Side-chain preferences of a nanobody modelled against a bacterial VOC domain protein

The target is a bacterial protein containing a VOC (vicinal oxygen chelate) domain, and the binder is a 125-residue nanobody.

Target sequence: MREDGKIDYIEWPGGDLPATKAFYSAAFGWTFADYGPDYVAFEGQGTDGGFAKPQEGSSDRPLVILYAHDLEAMLDKVTAAGGVITAPIFSFPGGRRFHFTDPSGNELGVWSATGVE

Starting nanobody: QVQLVESGGGSVQAGGSLRLSCAASGSTLSDYVFGWFRQAPGKEREGVAALNNGSGSTYYADSVKGRFTVSLDNAKNTVYLQMNSLKPEDTALYYCAAVEPSPHMAFISGRWDYWGQGTQVTVSA

The two are predicted to dock like this:
């Protein structure tokens, strides 16, 4: 069960996905699921995560994604604590998400599998 | 643990409408994303529409936007695809699929966990 404010997923930039899969499989025994030619995902390696081919506007840094049941309430808490929203809440087939920068300049995401009740 | 059964396929003339149904059984489906996919002869299977039950978000392929509508009846555990203004290019075997929510956006292109057997839609010129 996912908990509010916990790290839930890490998305890494991936250049050569076949080579990346081969490396983590050989070195660490990871297995992957493909999501088209531009994304691979892994589970249970301390956290779930994925590697995404760079696209226009992509960061060259990992994106740590936290979880929240009430995404609107969490956005308000992040803003009140001094975070800067870099992408307001948006929807996608897997759920909803927003992005923010923390006071150190790191960009993070927060996602929810649920909608507004 | 989820079983999906499509129905509602058939033959129709161009410009007509069909409504596909996907009856879901097994576990409670309130947390699943449902998708409609299609595969024409000799082509790769493609995602057509999706509905996230938890958030209410929908996705449509560009080729069907404005013509197709996905919806869900939670009381019946049934997903619908309303297909209007059908074209011969829409002829395909249509599949219902389900998968758990995920934080990444490449979702529609990935592996879906549960699949129906498919229902044929044929659109005559």
């Amino acid at each position: 069960m996912r908990e509010d404010g916990k790290i839930d997923y890490i998305e890494w930039p991936g250049g050569d996905l076949p080579a990346t899969k081969a490396f983590y499989s050989a070195a660490f025994g990871w297995t992957f699921a493909d999501y088209g030619p531009d994304y691979v995902a892994f589970e249970g390696q301390g956290t779930d995560g994925g590697f995404a081919k760079p696209q226009e506007g992509s960061s060259d840094r990992p994106l740590v994604i936290l979880y929240a049941h009430d995404l609107e309430a969490m956005l308000d808490k992040v803003t009140a604590a001094g975070g800067v929203i870099t992408a307001p809440i948006f929807s996608f087939p897997g759920g909803r998400r927003f992005h923010f920068t923390d006071p150190s300049g790191n960009e993070l995401g927060v996602w929810s599998a649920t909608g507004v009740e | 643990q989820v079983q999906l059964v499509e129905s509602g396929g058939g033959s129709v003339q161009a410009g007509g409408s069909l409504r596909l149904s996907c009856a879901a059984s097994g576990s409670t489906l309130s947390d699943y994303v449902f998708g409609w996919f299609r595969q024409a002869p000799g082509k790769e299977r493609e995602g057509v529409a999706a509905l996230n039950n938890g958030s209410g978000s929908t996705y449509y392929a560009d080729s069907v936007k404005g013509r197709f509508t996905v919806s869900l009846d939670n009381a019946k555990n049934t997903v619908y695809l309303q297909m209007n203004s059908l074209k011969p290019e829409d002829t395909a075997l249509y599949y219902c699929a389900a998968v758990e929510p995920s934080p990444h956006m490449a979702f529609i292109s990935g592996r879906w966990d549960y699949w129906g057997q498919g229902t044929q839609v044929t659109v005559s010129a």

The site combines strands and loops. The target's strands supply the aromatic residues Y9, Y35, Y39, F90, F92 and W111, along with R97, while its loops include P93, G94 and the C-terminal stretch from A113 to E117. The starting nanobody approaches mainly through its CDR2 and CDR3 loops. Numbering runs sequentially along each chain and follows no antibody scheme.

Every structure, and every gain or loss reported here, is a computational estimate rather than a measurement. Each variant is built on and compared with the baseline, the best design up to that point.

1. The variant with V33→S in CDR1 and S109→L in CDR3 is predicted to underperform the baseline by a wide margin. V33 rests against target P93, and S109 only grazes target Y35 and G36. Serine may remove useful nonpolar contact, or leucine may crowd the edge of the site, but the variant has no reliable bound structure to tell these apart.

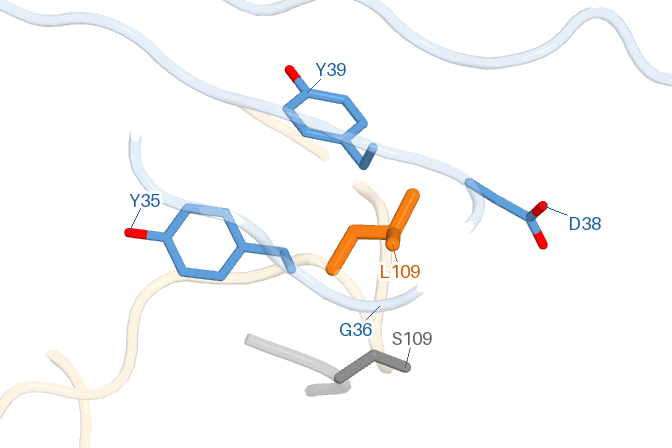
S109→L beside target Y35, G36 and Y39, with the old side chain in gray, the new one in orange and target residues in blue. Here and below, any dashes link polar atoms that lie close in one sampled model; some don't hold up in repeat predictions, and the text doesn't count them.

2. In the computational screen, S57→Y in CDR2 with H104→V in CDR3 is predicted to strengthen binding greatly. Position 57 exchanges a hydrogen bond to target S91 for packing along S91, F92 and P93. V104 keeps the histidine's contacts with target Y9, Y35 and Y39, and a compact nonpolar group may suit these rings better. The gain comes although binder N52 loses its bond to target G94 and binder S55 leaves R96. Both swaps enter the baseline.

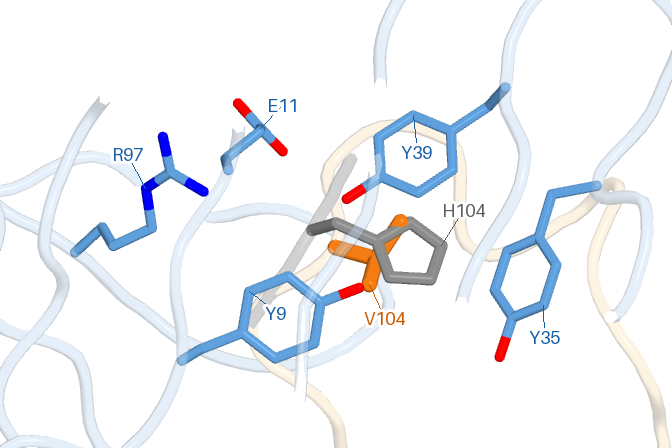
H104→V among target Y9, Y35 and Y39.

3. The CDR2 swaps G54→E and Y57→W are evaluated together, and the prediction is strongly unfavorable. W57 covers the same target residues as the tyrosine, but E54 loses the glycine's backbone hydrogen bond to target G115. In CDR3, P101 leaves target W111, P103 leaves I65, and S102 loses its bond to G94. Although binder S55 gains contacts, the added bulk seems to unseat the neighboring loop.

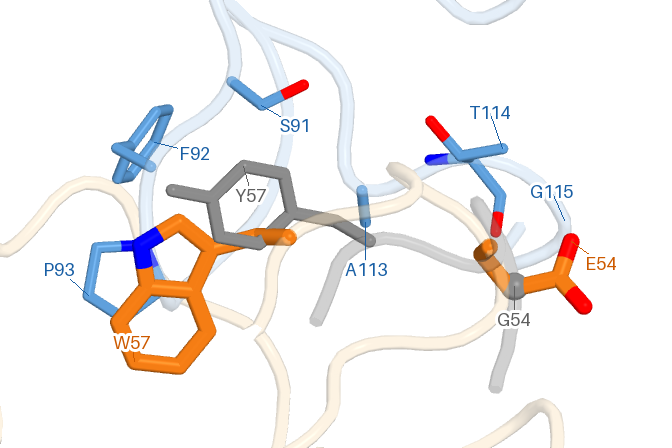
Y57→W and G54→E with target S91 to P93 and A113 to G115.

4. The variant combining G54→E, Y57→I and A106→P is expected to fall far short of the baseline. No dependable complex emerges. Glutamate again replaces the glycine bonded to target G115, isoleucine removes the ring lying along S91 to P93, and proline constrains CDR3 beside target Y39. The recurrence of E54 makes it suspect, without isolating it.

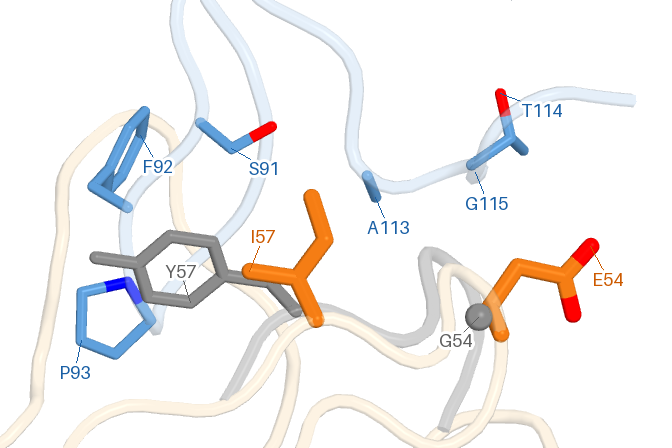
Y57→I and G54→E, laid onto the earlier design's pose, near target S91 to P93 and G115.

5. Together, Y59→N, P101→T, V104→L and G110→D are predicted to weaken binding sharply. In the baseline, Y59 lies against target P93, P101 against W111 and A113, and V104 among the target tyrosines, while G110 skims Y35. Replacing two rings with polar groups could cost packing, but the variant's placement is too uncertain to assign a cause.

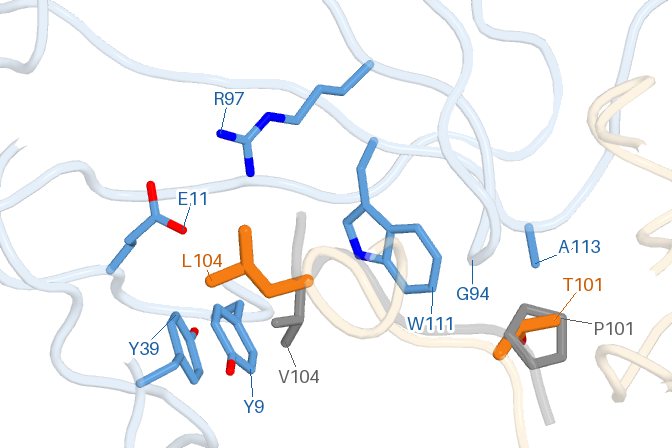
V104→L and P101→T with target Y9, Y39, W111 and A113.

6. For the CDR3 swaps S102→N, M105→A, I108→Y and R111→L, the computed verdict is favorable. N102 preserves the backbone bond to target G94, and the smaller A105 still meets F90 and F92. Position 108 moves from target P93 to Y35 and Y39, and L111 settles against Y35, which the arginine hardly reached. Fuller coverage of these tyrosines plausibly contributes. CDR2 also shifts: A50 meets target P93, N52 bonds to A113 instead of P93, and Y57 leaves F92 and P93. All four swaps are carried forward.

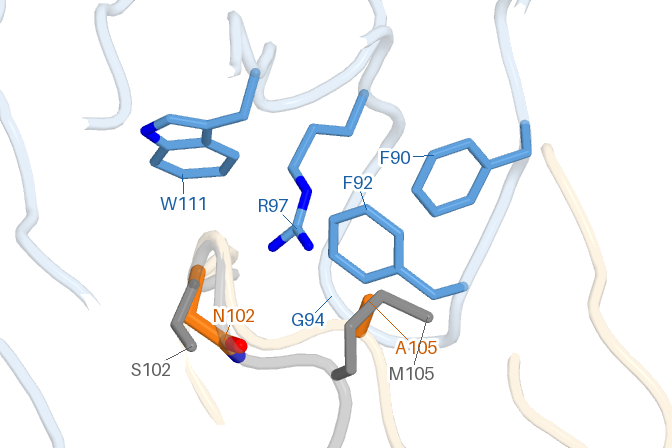
M105→A and S102→N near target F90, F92 and G94.

7. The Y108→V, G110→R and L111→F variant is predicted to bind much more weakly than the baseline. V108 has no lasting contact with the target. R110 lies against target Y35 and G36 but lacks the backbone bond to Y35 that the baseline glycine now makes. F111 reaches both Y35 and Y39, apparently too little compensation, and binder A105 loses target F90.

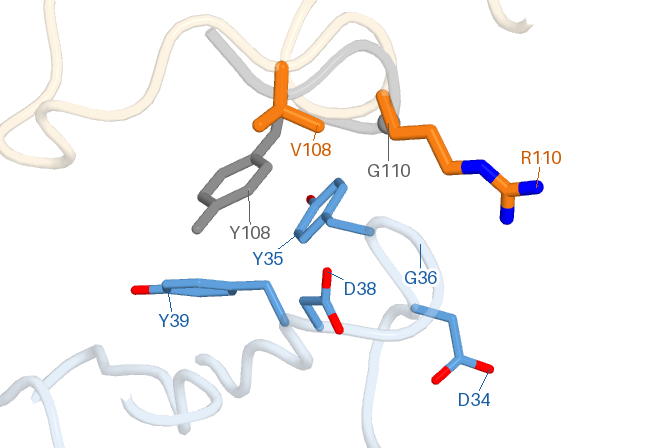
G110→R and Y108→V beside target Y35, G36 and Y39.

8. The screen predicts a large loss of binding for Y59→F with N102→W. Y59 spans target S91 to P93, whereas F59, lacking only the hydroxyl, makes no persistent contact. W102 keeps the backbone bond to target G94 and adds packing on P93 and G94, while binder N52 switches back from A113 to P93 and binder A105 leaves F90. The indole may displace its neighbors, so the hydroxyl's own role remains unresolved.

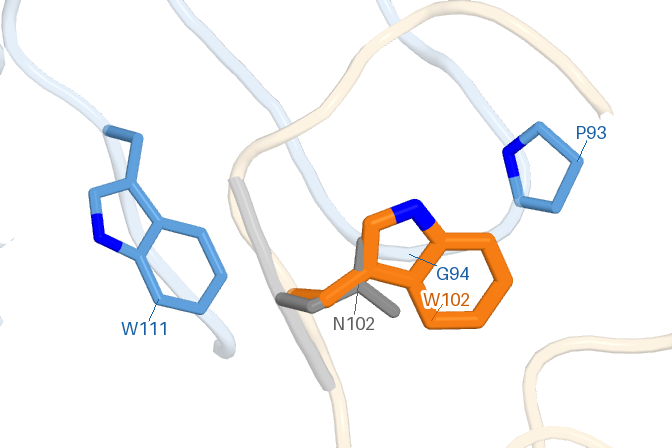
N102→W with target P93, G94 and W111.

9. Y57→W with P103→F receives a strongly unfavorable prediction. Y57 by now rests on target R96. P103 nestles against target Y9, I65 and W111, with its backbone hydrogen-bonded to R97. The variant cannot be placed with confidence, perhaps because phenylalanine both overfills that space and removes proline's restraint on the loop.

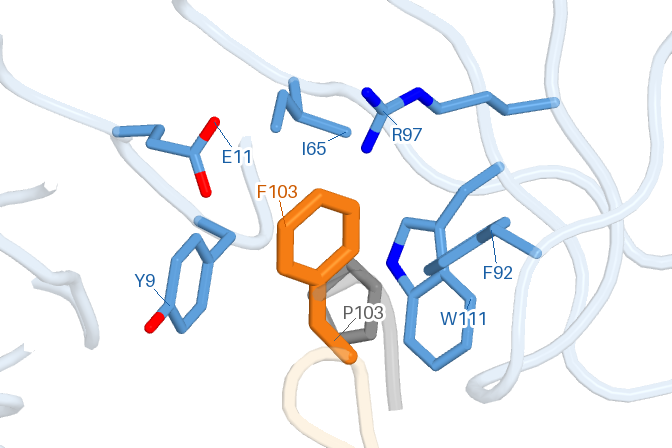
P103→F amid target Y9, I65, R97 and W111.

10. The variant carrying N53→G, Y57→S and A106→G is predicted to outperform the baseline. Position 53 stays clear of the target, and position 106 still only brushes target F92 and P93. Serine 57 trades packing on target R96 for a hydrogen bond to the G115 backbone, while binder S55 leaves T114. This reversal suggests that the preference at 57 depends on how CDR2 sits, though the glycines may also help by easing the loops. All three swaps join the baseline.

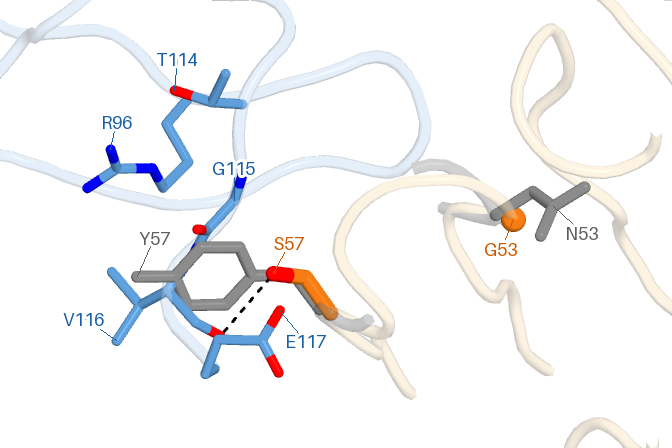
Y57→S and N53→G near target R96 and T114 to E117.

11. S55→R with P103→Y is computed to weaken binding severely. The baseline S55 bonds to the backbone of target G115, a short-range interaction that long arginine may struggle to reproduce. Tyrosine again puts a large ring where proline meets target Y9 and W111. Either could explain why no credible bound arrangement appears.

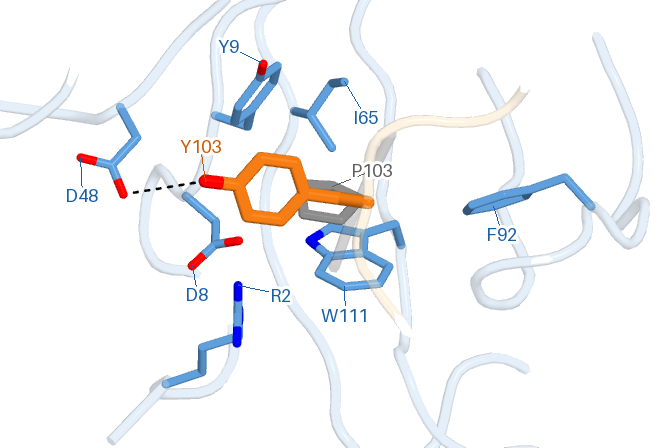
P103→Y with target Y9, I65, F92 and W111.

12. S57→N and S109→W are assessed jointly, and the computed call is strongly unfavorable. N57 touches target E117 but gives up the bond to G115, and binder N52 loses its bond to A113. W109, for all its size, only skims target Y35 and G36. The lost hydrogen bonds seem to outweigh new packing by binder V33 and P103.

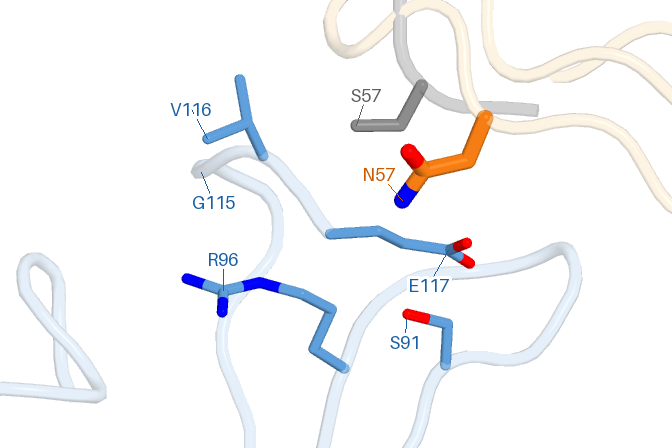
S57→N beside target G115, V116 and E117.

13. The variant with N52→D, S57→K, P101→L and L111→V is expected to trail the baseline badly. Charges replace the neutral groups bonded to the backbone of target A113 and G115, and aspartate cannot donate a hydrogen bond as asparagine does. The other swaps alter packing on target W111 and Y35. Without a trustworthy model of the complex, the effects cannot be separated.

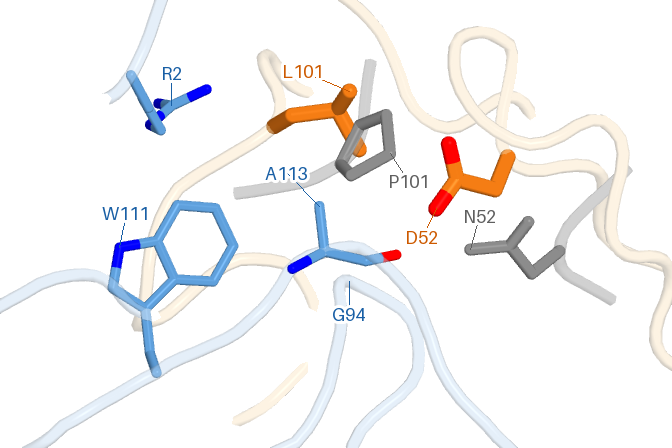
P101→L and N52→D near target G94, W111 and A113.

14. In the screen, Y59→D with F107→G is predicted to reduce binding substantially. Both original rings lie on target P93. D59 retains only a glancing contact there, and G107 has no stable one. Binder V33 and N52 engage P93 instead, with N52 abandoning A113, but they appear to be poor substitutes for the aromatic cover.

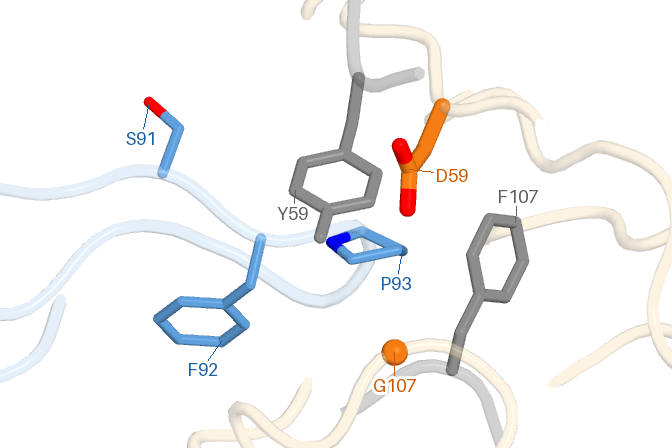
Y59→D and F107→G with target S91, F92 and P93.

15. For A50→V, P103→F, G106→D and Y108→R, the prediction is highly unfavorable. The swaps add bulk beside target P93, replace the proline against Y9 and W111, and introduce charges near F92 and the Y35/Y39 pair. As with the earlier aromatic replacements of P103, no convincing complex forms, although the accompanying swaps may contribute.

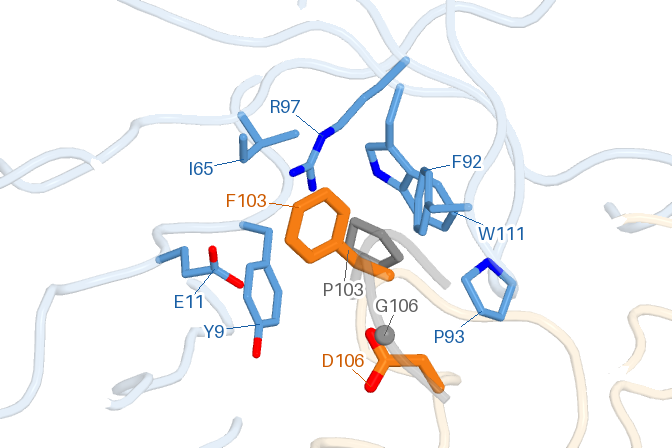
P103→F and G106→D among target Y9, F92, P93 and W111.

The best design overall is variant 10, which is predicted with a confident interface and is expected to bind far better than the starting nanobody. It carries N53→G, S102→N, H104→V, M105→A, A106→G, I108→Y and R111→L, with position 57 restored to serine.

Final nanobody: QVQLVESGGGSVQAGGSLRLSCAASGSTLSDYVFGWFRQAPGKEREGVAALNGGSGSTYYADSVKGRFTVSLDNAKNTVYLQMNSLKPEDTALYYCAAVEPNPVAGFYSGLWDYWGQGTQVTVSA

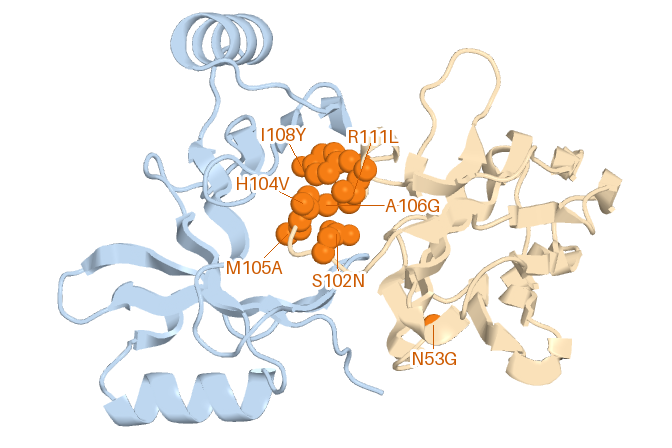
The whole final complex, with the target in pale blue, the binder in pale orange and side chains that differ from the start as orange spheres.

Because swaps always come in groups, the preferences at single positions are inferences. The predictions favor a compact, largely nonpolar CDR3 core: P101 against target W111 and A113, P103 against Y9 and W111, V104 against Y9 and Y39, and A105 against F90 and F92. Around it they favor binder Y108 and L111 on target Y35, and binder Y59 and F107, with the small A50, on target P93.

The favored polar contacts mostly involve backbone. Binder N102, P103 and G110 bond through their main chains to target G94, R97 and Y35, respectively, while the short, neutral N52, S55 and S57 engage the backbone of target A113 and G115. The predictions argue against large aromatics at binder positions 102 and 103, charged residues in CDR2, bulk at the peripheral position 109, and loss of the rings at 59, 107 and 108.